# Designing a minibinder against a biotin synthase protein

How do you grip a surface where hydrophobic side chains lie among charged groups and exposed backbone? Covering the hydrophobic parts pays, but polar groups stripped of water need new partners. This site on a biotin synthase protein from Alphaproteobacteria poses that problem for a 68-residue helical minibinder.

Target sequence: MLPPKIFMTDRHRLPNWKEVLLTLPEGTGVILRDYDAPDRKKMAEQVADICAARGLVLSIGGDPELALALGAGLHMPEKQGPTLFRHLSRIPANALVTLSVHSARGVISARQVSVDAVLISPVFPTNSHPNAATLGPMRFASLVKDCPCPVYALGGMSETRLKRLGTFRAHNVVGYAAIEAFAV

Starting binder: LRELQKAVLDFLFVFFGNEIPKGVEEARKAGLSEEETHEIKKALQKIYSEKYNKVDKIFEKLIKKAEK

Co-folded model of the target and the binder:
């Protein structure tokens, strides 16, 4: 079962990430990002323990071996589609497999891997990257149209902005992923 | 050999990627549930990932031999 929403970790933007995890409804997805954390394995173990206790759906970003060790799902950046494919033979059937998508090339990669869902980003501007180019609703809808799998919108997302995207036009948009929308 | 390895693996990635949706579509046509169809998809992913990795290993052995 796909999570209705996904919390993406970033302990620099949300130092209280443990408190956030404790507030999430059961069945909420969690993607461990924090790629450059010097203690990432320890953080991942802490996140995994909380997710197990809270009934949250954990995926590990960017590290297939860590995901396997924790029995978690696997999330990969857009450029790592072939890497993700390499590891599918070892991933349990019940583990969530997702890919970041920013472009038509990413949609092609998601199809080729047959991922369980994609995170399409960045839809809207974020506080951390206010001047970065974003997709906006129209290009987001265009990528979703070509996507053969469930989609989460990512980048400046909230419940209000999810409604703005006009999910009525694309039934495969199942929810959104965010960092700060989950702040407590 | 590294360039040939990349070309063959890129081909297999595209080829296997096109085959998985075909198998999933056939499962749906046969009337399998979404859960059963998901199991077929995961099985196809596993099989094709294993074949991809086997070819990669063959190339790695050939490259090691050539580097001697």
């Amino acid at each position: 079962m796909l999570p209705p929403k996904i919390f993406m970790t970033d302990r620099h933007r949300l130092p209280n990430w443990k408190e956030v995890l404790l507030t999430l409804p059961e069945g909420t997805g969690v993607i461990l990002r924090d790629y450059d954390a010097p203690d990432r394995k320890k953080m991942a173990e802490q996140v995994a323990d909380i997710c197990a206790a809270r009934g949250l759906v954990l995926s590990i970003g960017g590290d297939p071996e860590l995901a396997l060790a924790l029995g978690a799902g696997l999330h990969m950046p857009e450029k790592q589609g072939p890497t993700l494919f390499r590891h599918l033979s070892r991933i349990p059937a019940n583990a969530l497999v997702t890919l970041s998508v920013h472009s038509a090339r990413g949609v092609i990669s998601a199809r080729q891997v047959s991922v369980d869902a994609v995170l399409i980003s960045p839809v809207f501007p974020t506080n951390s990257h206010p001047n970065a180019a974003t997709l906006g609703p129209m290009r987001f809808a265009s990528l979703v149209k070509d996507c053969p799998c469930p989609v989460y919108a990512l980048g400046g997302m909230s419940e209000t902005r999810l409604k703005r995207l006009g999910t009525f036009r694309a039934h495969n948009v199942v929810g959104y992923a965010a960092i700060e929308a989950f702040a407590v | 050999l590294r360039e040939l390895q990349k070309a063959v693996l890129d081909f297999l990635f595209v080829f296997f990627g096109n085959e998985i949706p075909k198998g999933v579509e056939e499962a749906r046509k046969a009337g399998l549930s979404e859960e059963e169809t998901h199991e077929i998809k995961k099985a196809l992913q596993k099989i094709y990932s294993e074949k991809y990795n086997k070819v990669d290993k063959i190339f790695e052995k050939l490259i090691k031999k050539a580097e001697k």

Every structure and outcome here is computed, not measured. Each round is compared with the working design, meaning the best binder so far.

Round 1. True or false: F16Y, on the binder's first helix, would boost affinity? Result: False; predicted affinity stays about level. Either ring rests against target F85, so the added hydroxyl seems to offer little. Binder F13 loses its contact with target G81, and we keep the starting design.

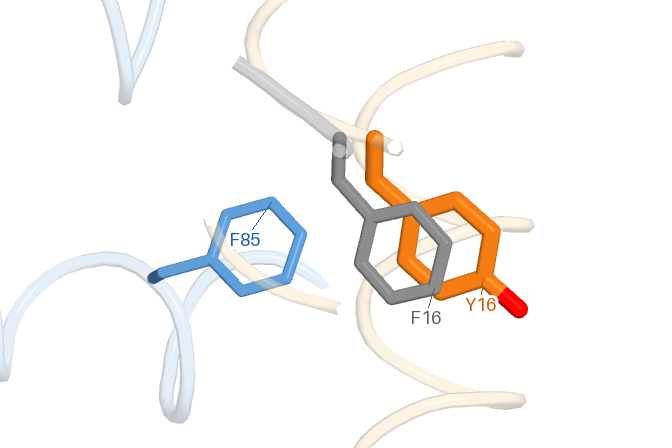
F16Y beside target F85, with the old side chain gray, the new one orange and target residues blue, as in all the close-ups. In every panel, a dashed line is a polar contact in that particular model; a bond that most other predictions lack is treated as absent in the text.

Round 2. Does H38Y, on the second helix, leave binding better or worse? Result: Neither; modelled binding looks about equal. Histidine only grazes target A93 and D116, whereas tyrosine lies against D116 and hydrogen bonds to it. Binder F13 again leaves target G81. A new hydrogen bond need not bring a net gain, and the mutation is set aside.

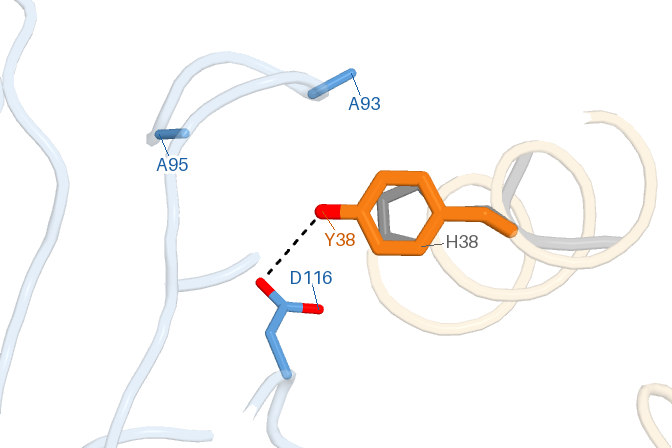
H38Y with target A93, A95 and D116.

Round 3. Is P21T/E39Q affinity-enhancing, affinity-reducing or affinity-neutral? Result: Affinity-enhancing, by prediction. On the first helix, proline skims target R111 and S114, while threonine settles against R111. Binder position 39, on the second helix, makes no lasting contact either way. Binder N18 and the backbone of V14 gain hydrogen bonds to target Q112. Removing proline may let the first helix adjust, but neither mutation is tested alone. Both enter the working design.

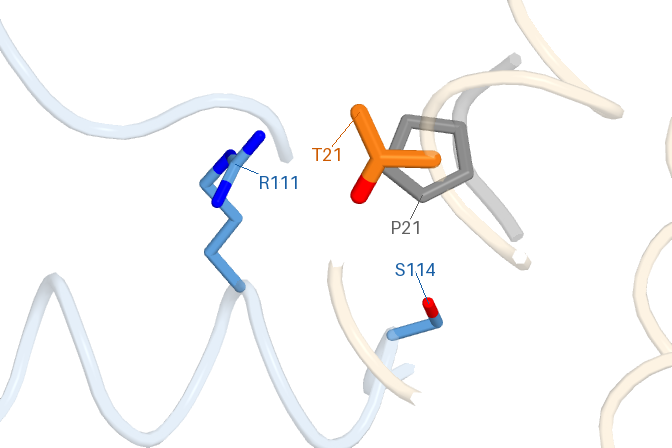
P21T with target R111 and S114.

Round 4. In what direction, if any, would F13T move binding? Result: Sharply downward, in the prediction. From the first helix, phenylalanine reaches target G81, P82, F85, Q112 and V113. Threonine merely brushes Q112, and the hydrogen bonds gained in round 3 disappear. It is probably too small and polar to fill this patch, and new contacts from binder K41 and Y48 do not compensate. F13 stays.

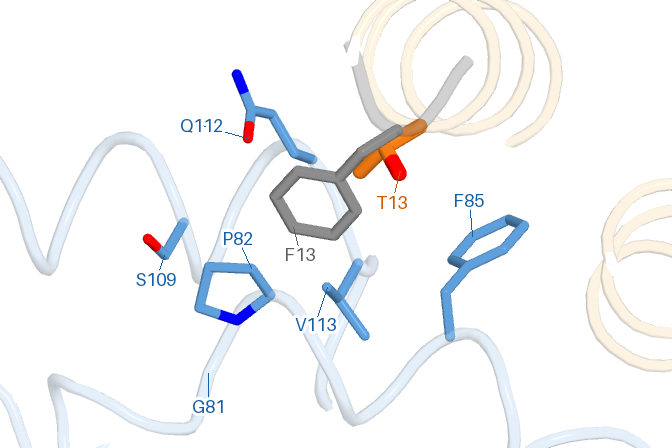
F13T among target G81, P82, F85, S109, Q112 and V113.

Round 5. Is Y48A, on the second helix, worth making? Result: Probably not; binding is predicted to fall. Tyrosine hardly meets target F85 and alanine actually packs against it, so the local contact does not explain the drop. Binder K41 gains a bond to the backbone of target V115, but binder V14 and N18 lose theirs to target Q112. Perhaps the tyrosine helps position the helices. We retain it.

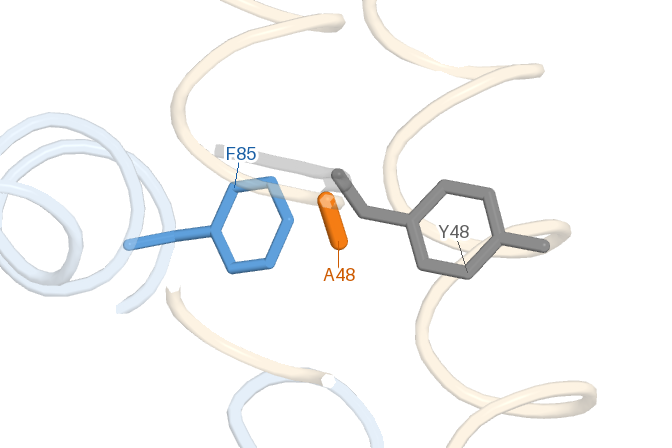
Y48A beside target F85.

Round 6. True or false: F16D/S49E/E50D would raise affinity? Result: False; predicted affinity drops steeply, and the binder cannot be placed reliably. Beforehand, binder F16 touches target F85, binder E50 touches target S89, and binder S49 hydrogen bonds to the target backbone at F85, R86 and S89. Burying new carboxylates at positions 16 and 49 could be costly, though the three effects cannot be separated. None is kept.

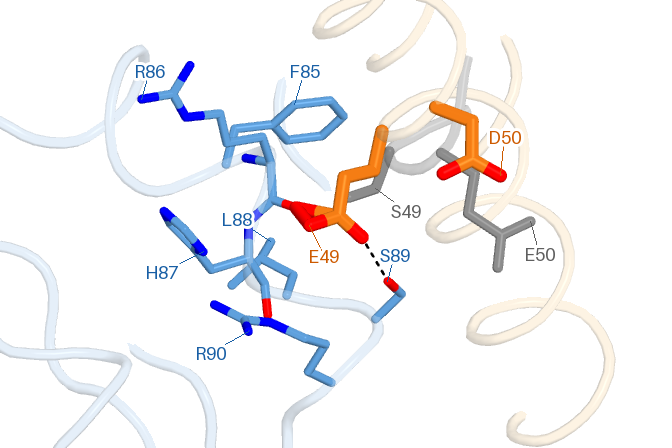
S49E and E50D along target F85 through R90.

Round 7. Does N18Y/K46I/Y52F bind better or worse than the working design? Result: Far worse, as modelled. In the working design, binder N18 hydrogen bonds to target R111 and Q112, binder K46 leans on target S89, and binder Y52 covers target F85 and R86. All three replacements are more hydrophobic, but without a trustworthy bound structure we cannot say which contacts fail. We discard the set.

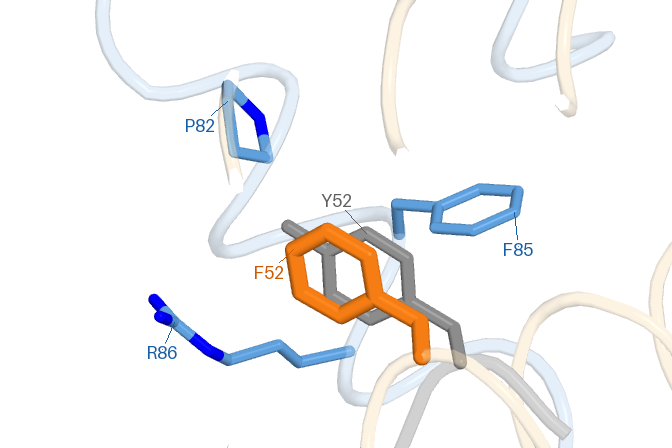
Y52F with target P82, F85 and R86.

Round 8. How would you categorise V14Y/K41S: enhancing, reducing or neutral for affinity? Result: Strongly reducing, by prediction. Binder Y14 keeps the backbone hydrogen bond to target Q112 and adds packing there. On the second helix, serine still bonds to target S114 but gives up lysine's packing on it and its salt bridge to target D116. That lost charge pair is a plausible cause, though not an isolated one. Binder F13 also loses target G81, and binder S49 its bond to target R86. Neither mutation is kept.

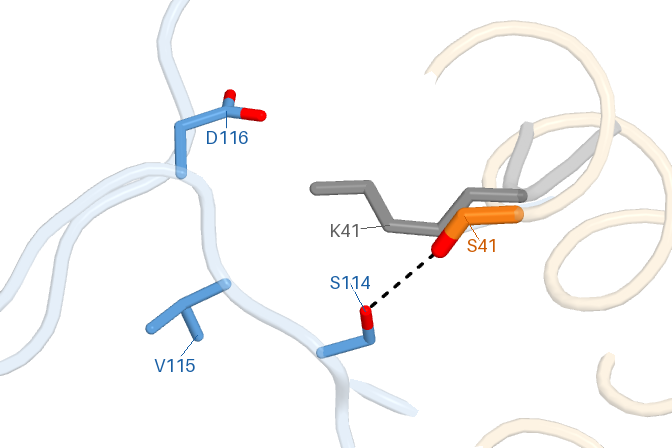
K41S with target S114, V115 and D116.

Round 9. Which way, if at all, would N53I, on the second helix, shift binding? Result: Downward, in the prediction. Both side chains lie against target R86, but only asparagine can hydrogen bond to its backbone, which may explain the loss. Elsewhere, a backbone bond to target Q112 passes from binder V14 to N18. N53 stays.

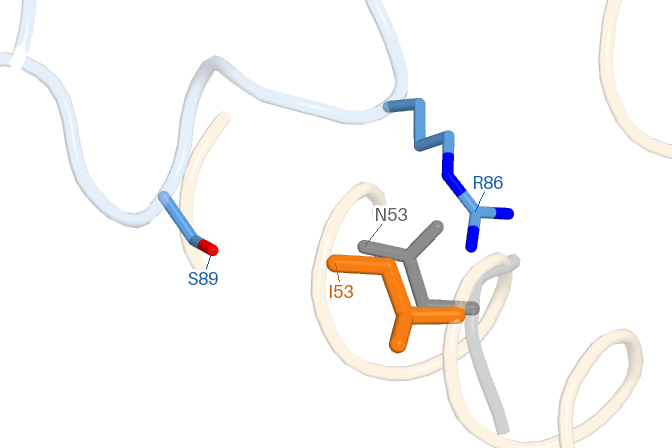
N53I with target R86 and S89.

Round 10. What about N53Q: is it worth making? Result: Probably not; binding is predicted to fall a long way. Glutamine keeps the amide and adds just one methylene, yet no dependable binding arrangement emerges. Together with round 9, this suggests that the bond to the backbone of target R86 needs both asparagine's polarity and its length. We keep asparagine.

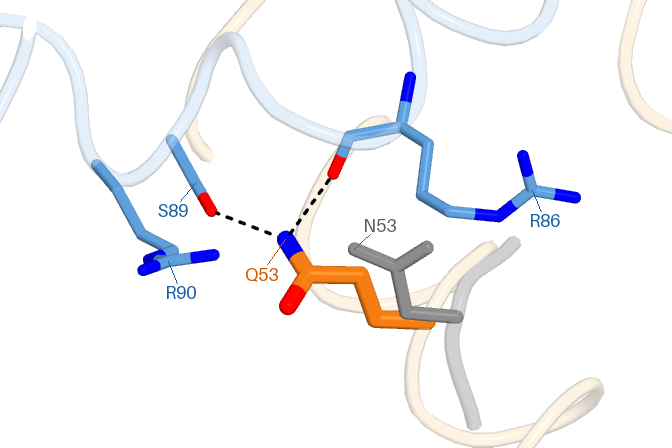
N53Q with target R86, S89 and R90.

Round 11. True or false: K42R, on the second helix, would boost affinity? Result: True; predicted affinity goes up. Lysine forms a salt bridge with target D116. Arginine preserves it, rests against target A93 and hydrogen bonds to the backbone of A93 and A95. Its broad guanidinium group seems suited to serving several acceptors in these loops at once. K42R joins the working design.

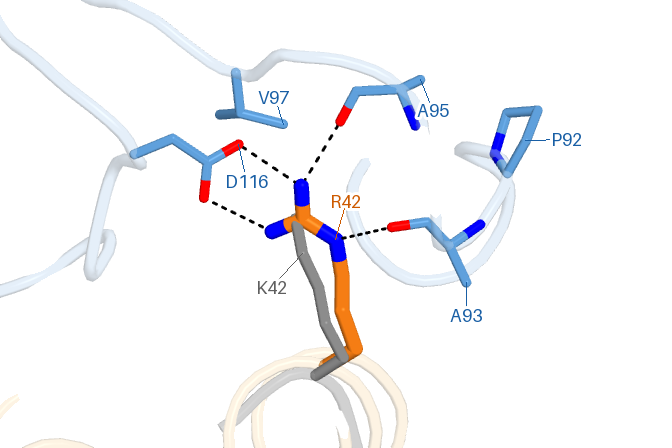
K42R with target P92, A93, A95, V97 and D116.

Round 12. Does G17A, on the first helix, leave binding better or worse? Result: Worse, as modelled. Glycine lies at the edge of contact with target R111 and Q112, and alanine presses on Q112. Meanwhile binder F13, I20 and R42 lose interactions with target G81, F85 and A93, respectively. Even a methyl group may wedge apart surfaces this close, so G17 remains.

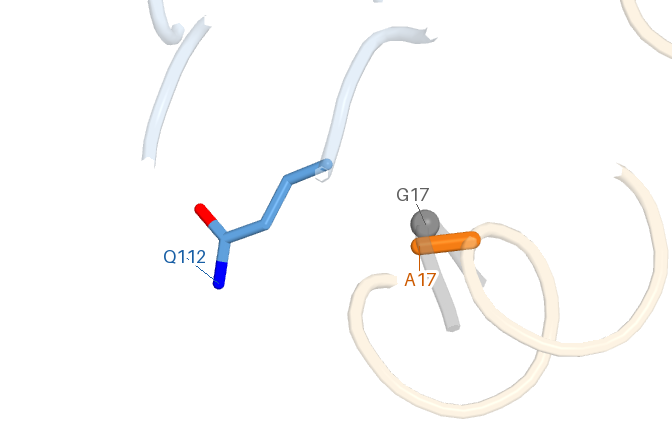
G17A beside target Q112.

Round 13. Is R42D/Y48F/S49A affinity-enhancing, affinity-reducing or affinity-neutral? Result: Severely affinity-reducing, by prediction, with no reliable bound structure. Aspartate would bring negative charge toward target D116, alanine lacks the hydroxyl that serine offers the target backbone, and phenylalanine removes a hydroxyl from a ring scarcely touching target F85. The first two look chemically costly, but their shares are unknown. We keep none.

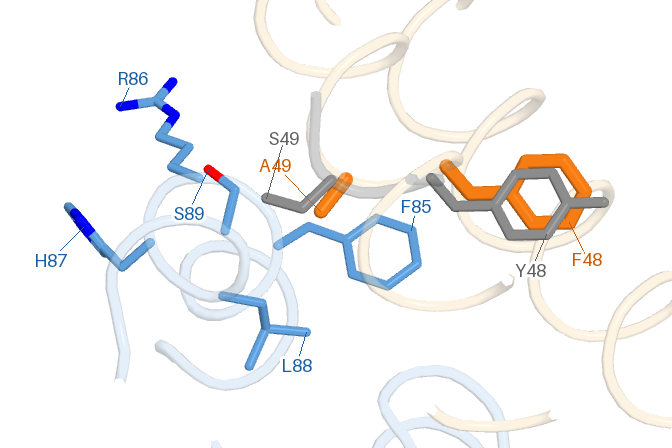
S49A and Y48F along target F85 through S89.

Round 14. In what direction, if any, would H38Y/I40T/K68Q move binding? Result: Upward, in the prediction. Histidine and tyrosine at binder position 38 both hydrogen bond to the backbone of target A93. Position 40, on the second helix, and position 68, at the binder's end, have no persistent target contact before or after. The contacts do not explain the gain, and H38Y alone is about neutral in the starting design. All three are carried forward.

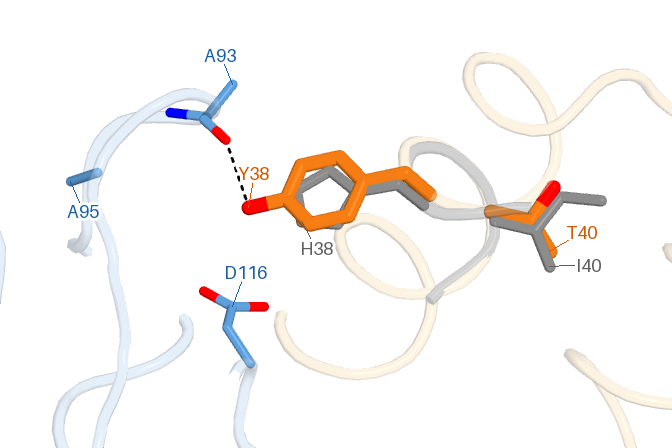
H38Y and I40T with target A93, A95 and D116.

Round 15. Is F13Q/V14Y/Y48V worth making? Result: Probably not; a large fall in binding is predicted. Glutamine retains only target F85 from phenylalanine's broad footprint. Binder Y14 rests on target Q112 without the former backbone bond, and binder V48 meets target F85 more closely. Binder T21 gains contacts with target R111 and S114, but binder F16 and I20 leave F85, and N18 loses its bond to Q112. Round 4 makes the loss of F13 a likely contributor. The set is dropped.

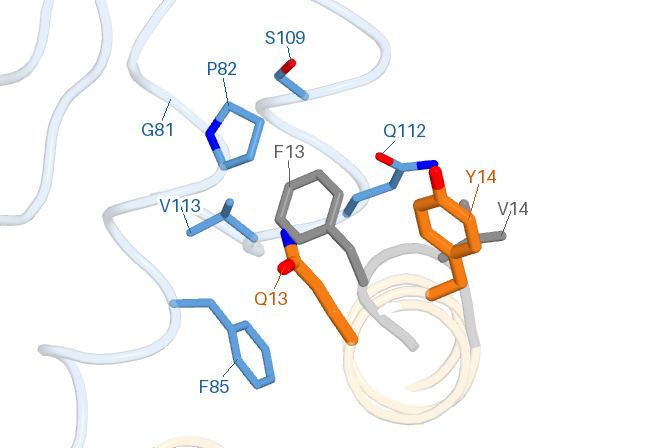
F13Q and V14Y among target G81, P82, F85, S109, Q112 and V113.

Round 16. True or false: I20N/K46N/N53E would strengthen binding? Result: False; predicted affinity falls sharply, and the binder's placement becomes uncertain. Beforehand, binder I20 rests on target F85, binder K46 on target S89, and binder N53 bonds to the backbone of target R86. Replacing N53 hurts in rounds 9 and 10, and a polar residue beside F85 may add to the cost. The working design stands.

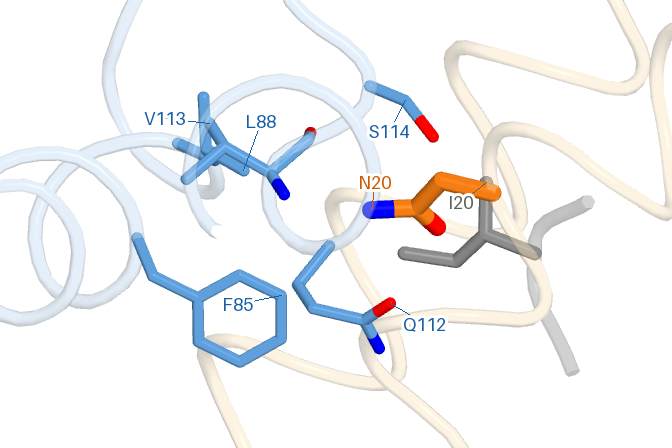
I20N laid onto the earlier design's pose, with target F85, L88, Q112, V113 and S114.

The best design comes from round 14. It carries P21T/H38Y/E39Q/I40T/K42R/K68Q and is predicted to bind far better than the start, with a confidently modelled interface.

Final binder: LRELQKAVLDFLFVFFGNEITKGVEEARKAGLSEEETYQTKRALQKIYSEKYNKVDKIFEKLIKKAEQ

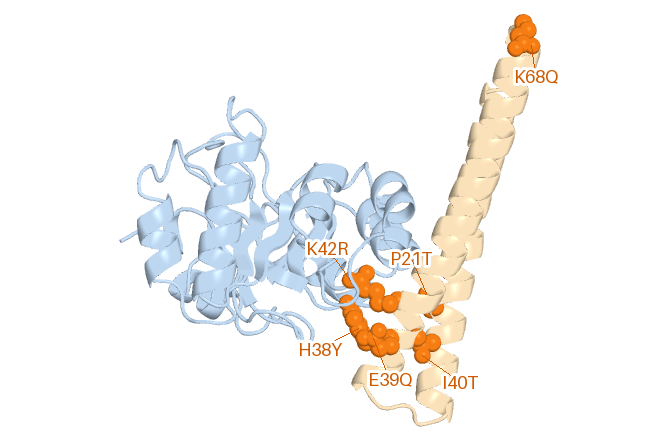
The final complex, with the target pale blue, the binder pale orange and side chains that differ from the start as orange spheres.

So what does this target want? The predictions favor a large aromatic side chain at binder position 13, covering the patch around target P82, F85 and V113, with binder F16, I20 and Y52 also gathered on F85. Tyrosine is tolerated at 16. Glycine at 17 appears to leave room for binder V14 and N18 to hydrogen bond to target Q112.

Along the second helix, they favor polar groups that reach the target's backbone: Y38, Q45, a small hydroxyl at 49 and a short amide at 53. Binder K41 pairs its charge with target D116, and binder D56 with target R86. Arginine is preferred at 42, although in the final model it retains only its bond to the backbone of target A93.

The predictions argue against shrinking binder F13 or Y48, enlarging G17, or exchanging N53 for a longer or hydrophobic residue. More tentatively, since the evidence comes from combined mutations, they disfavor removing the charge at 41 or placing acids at 16, 42 and 49.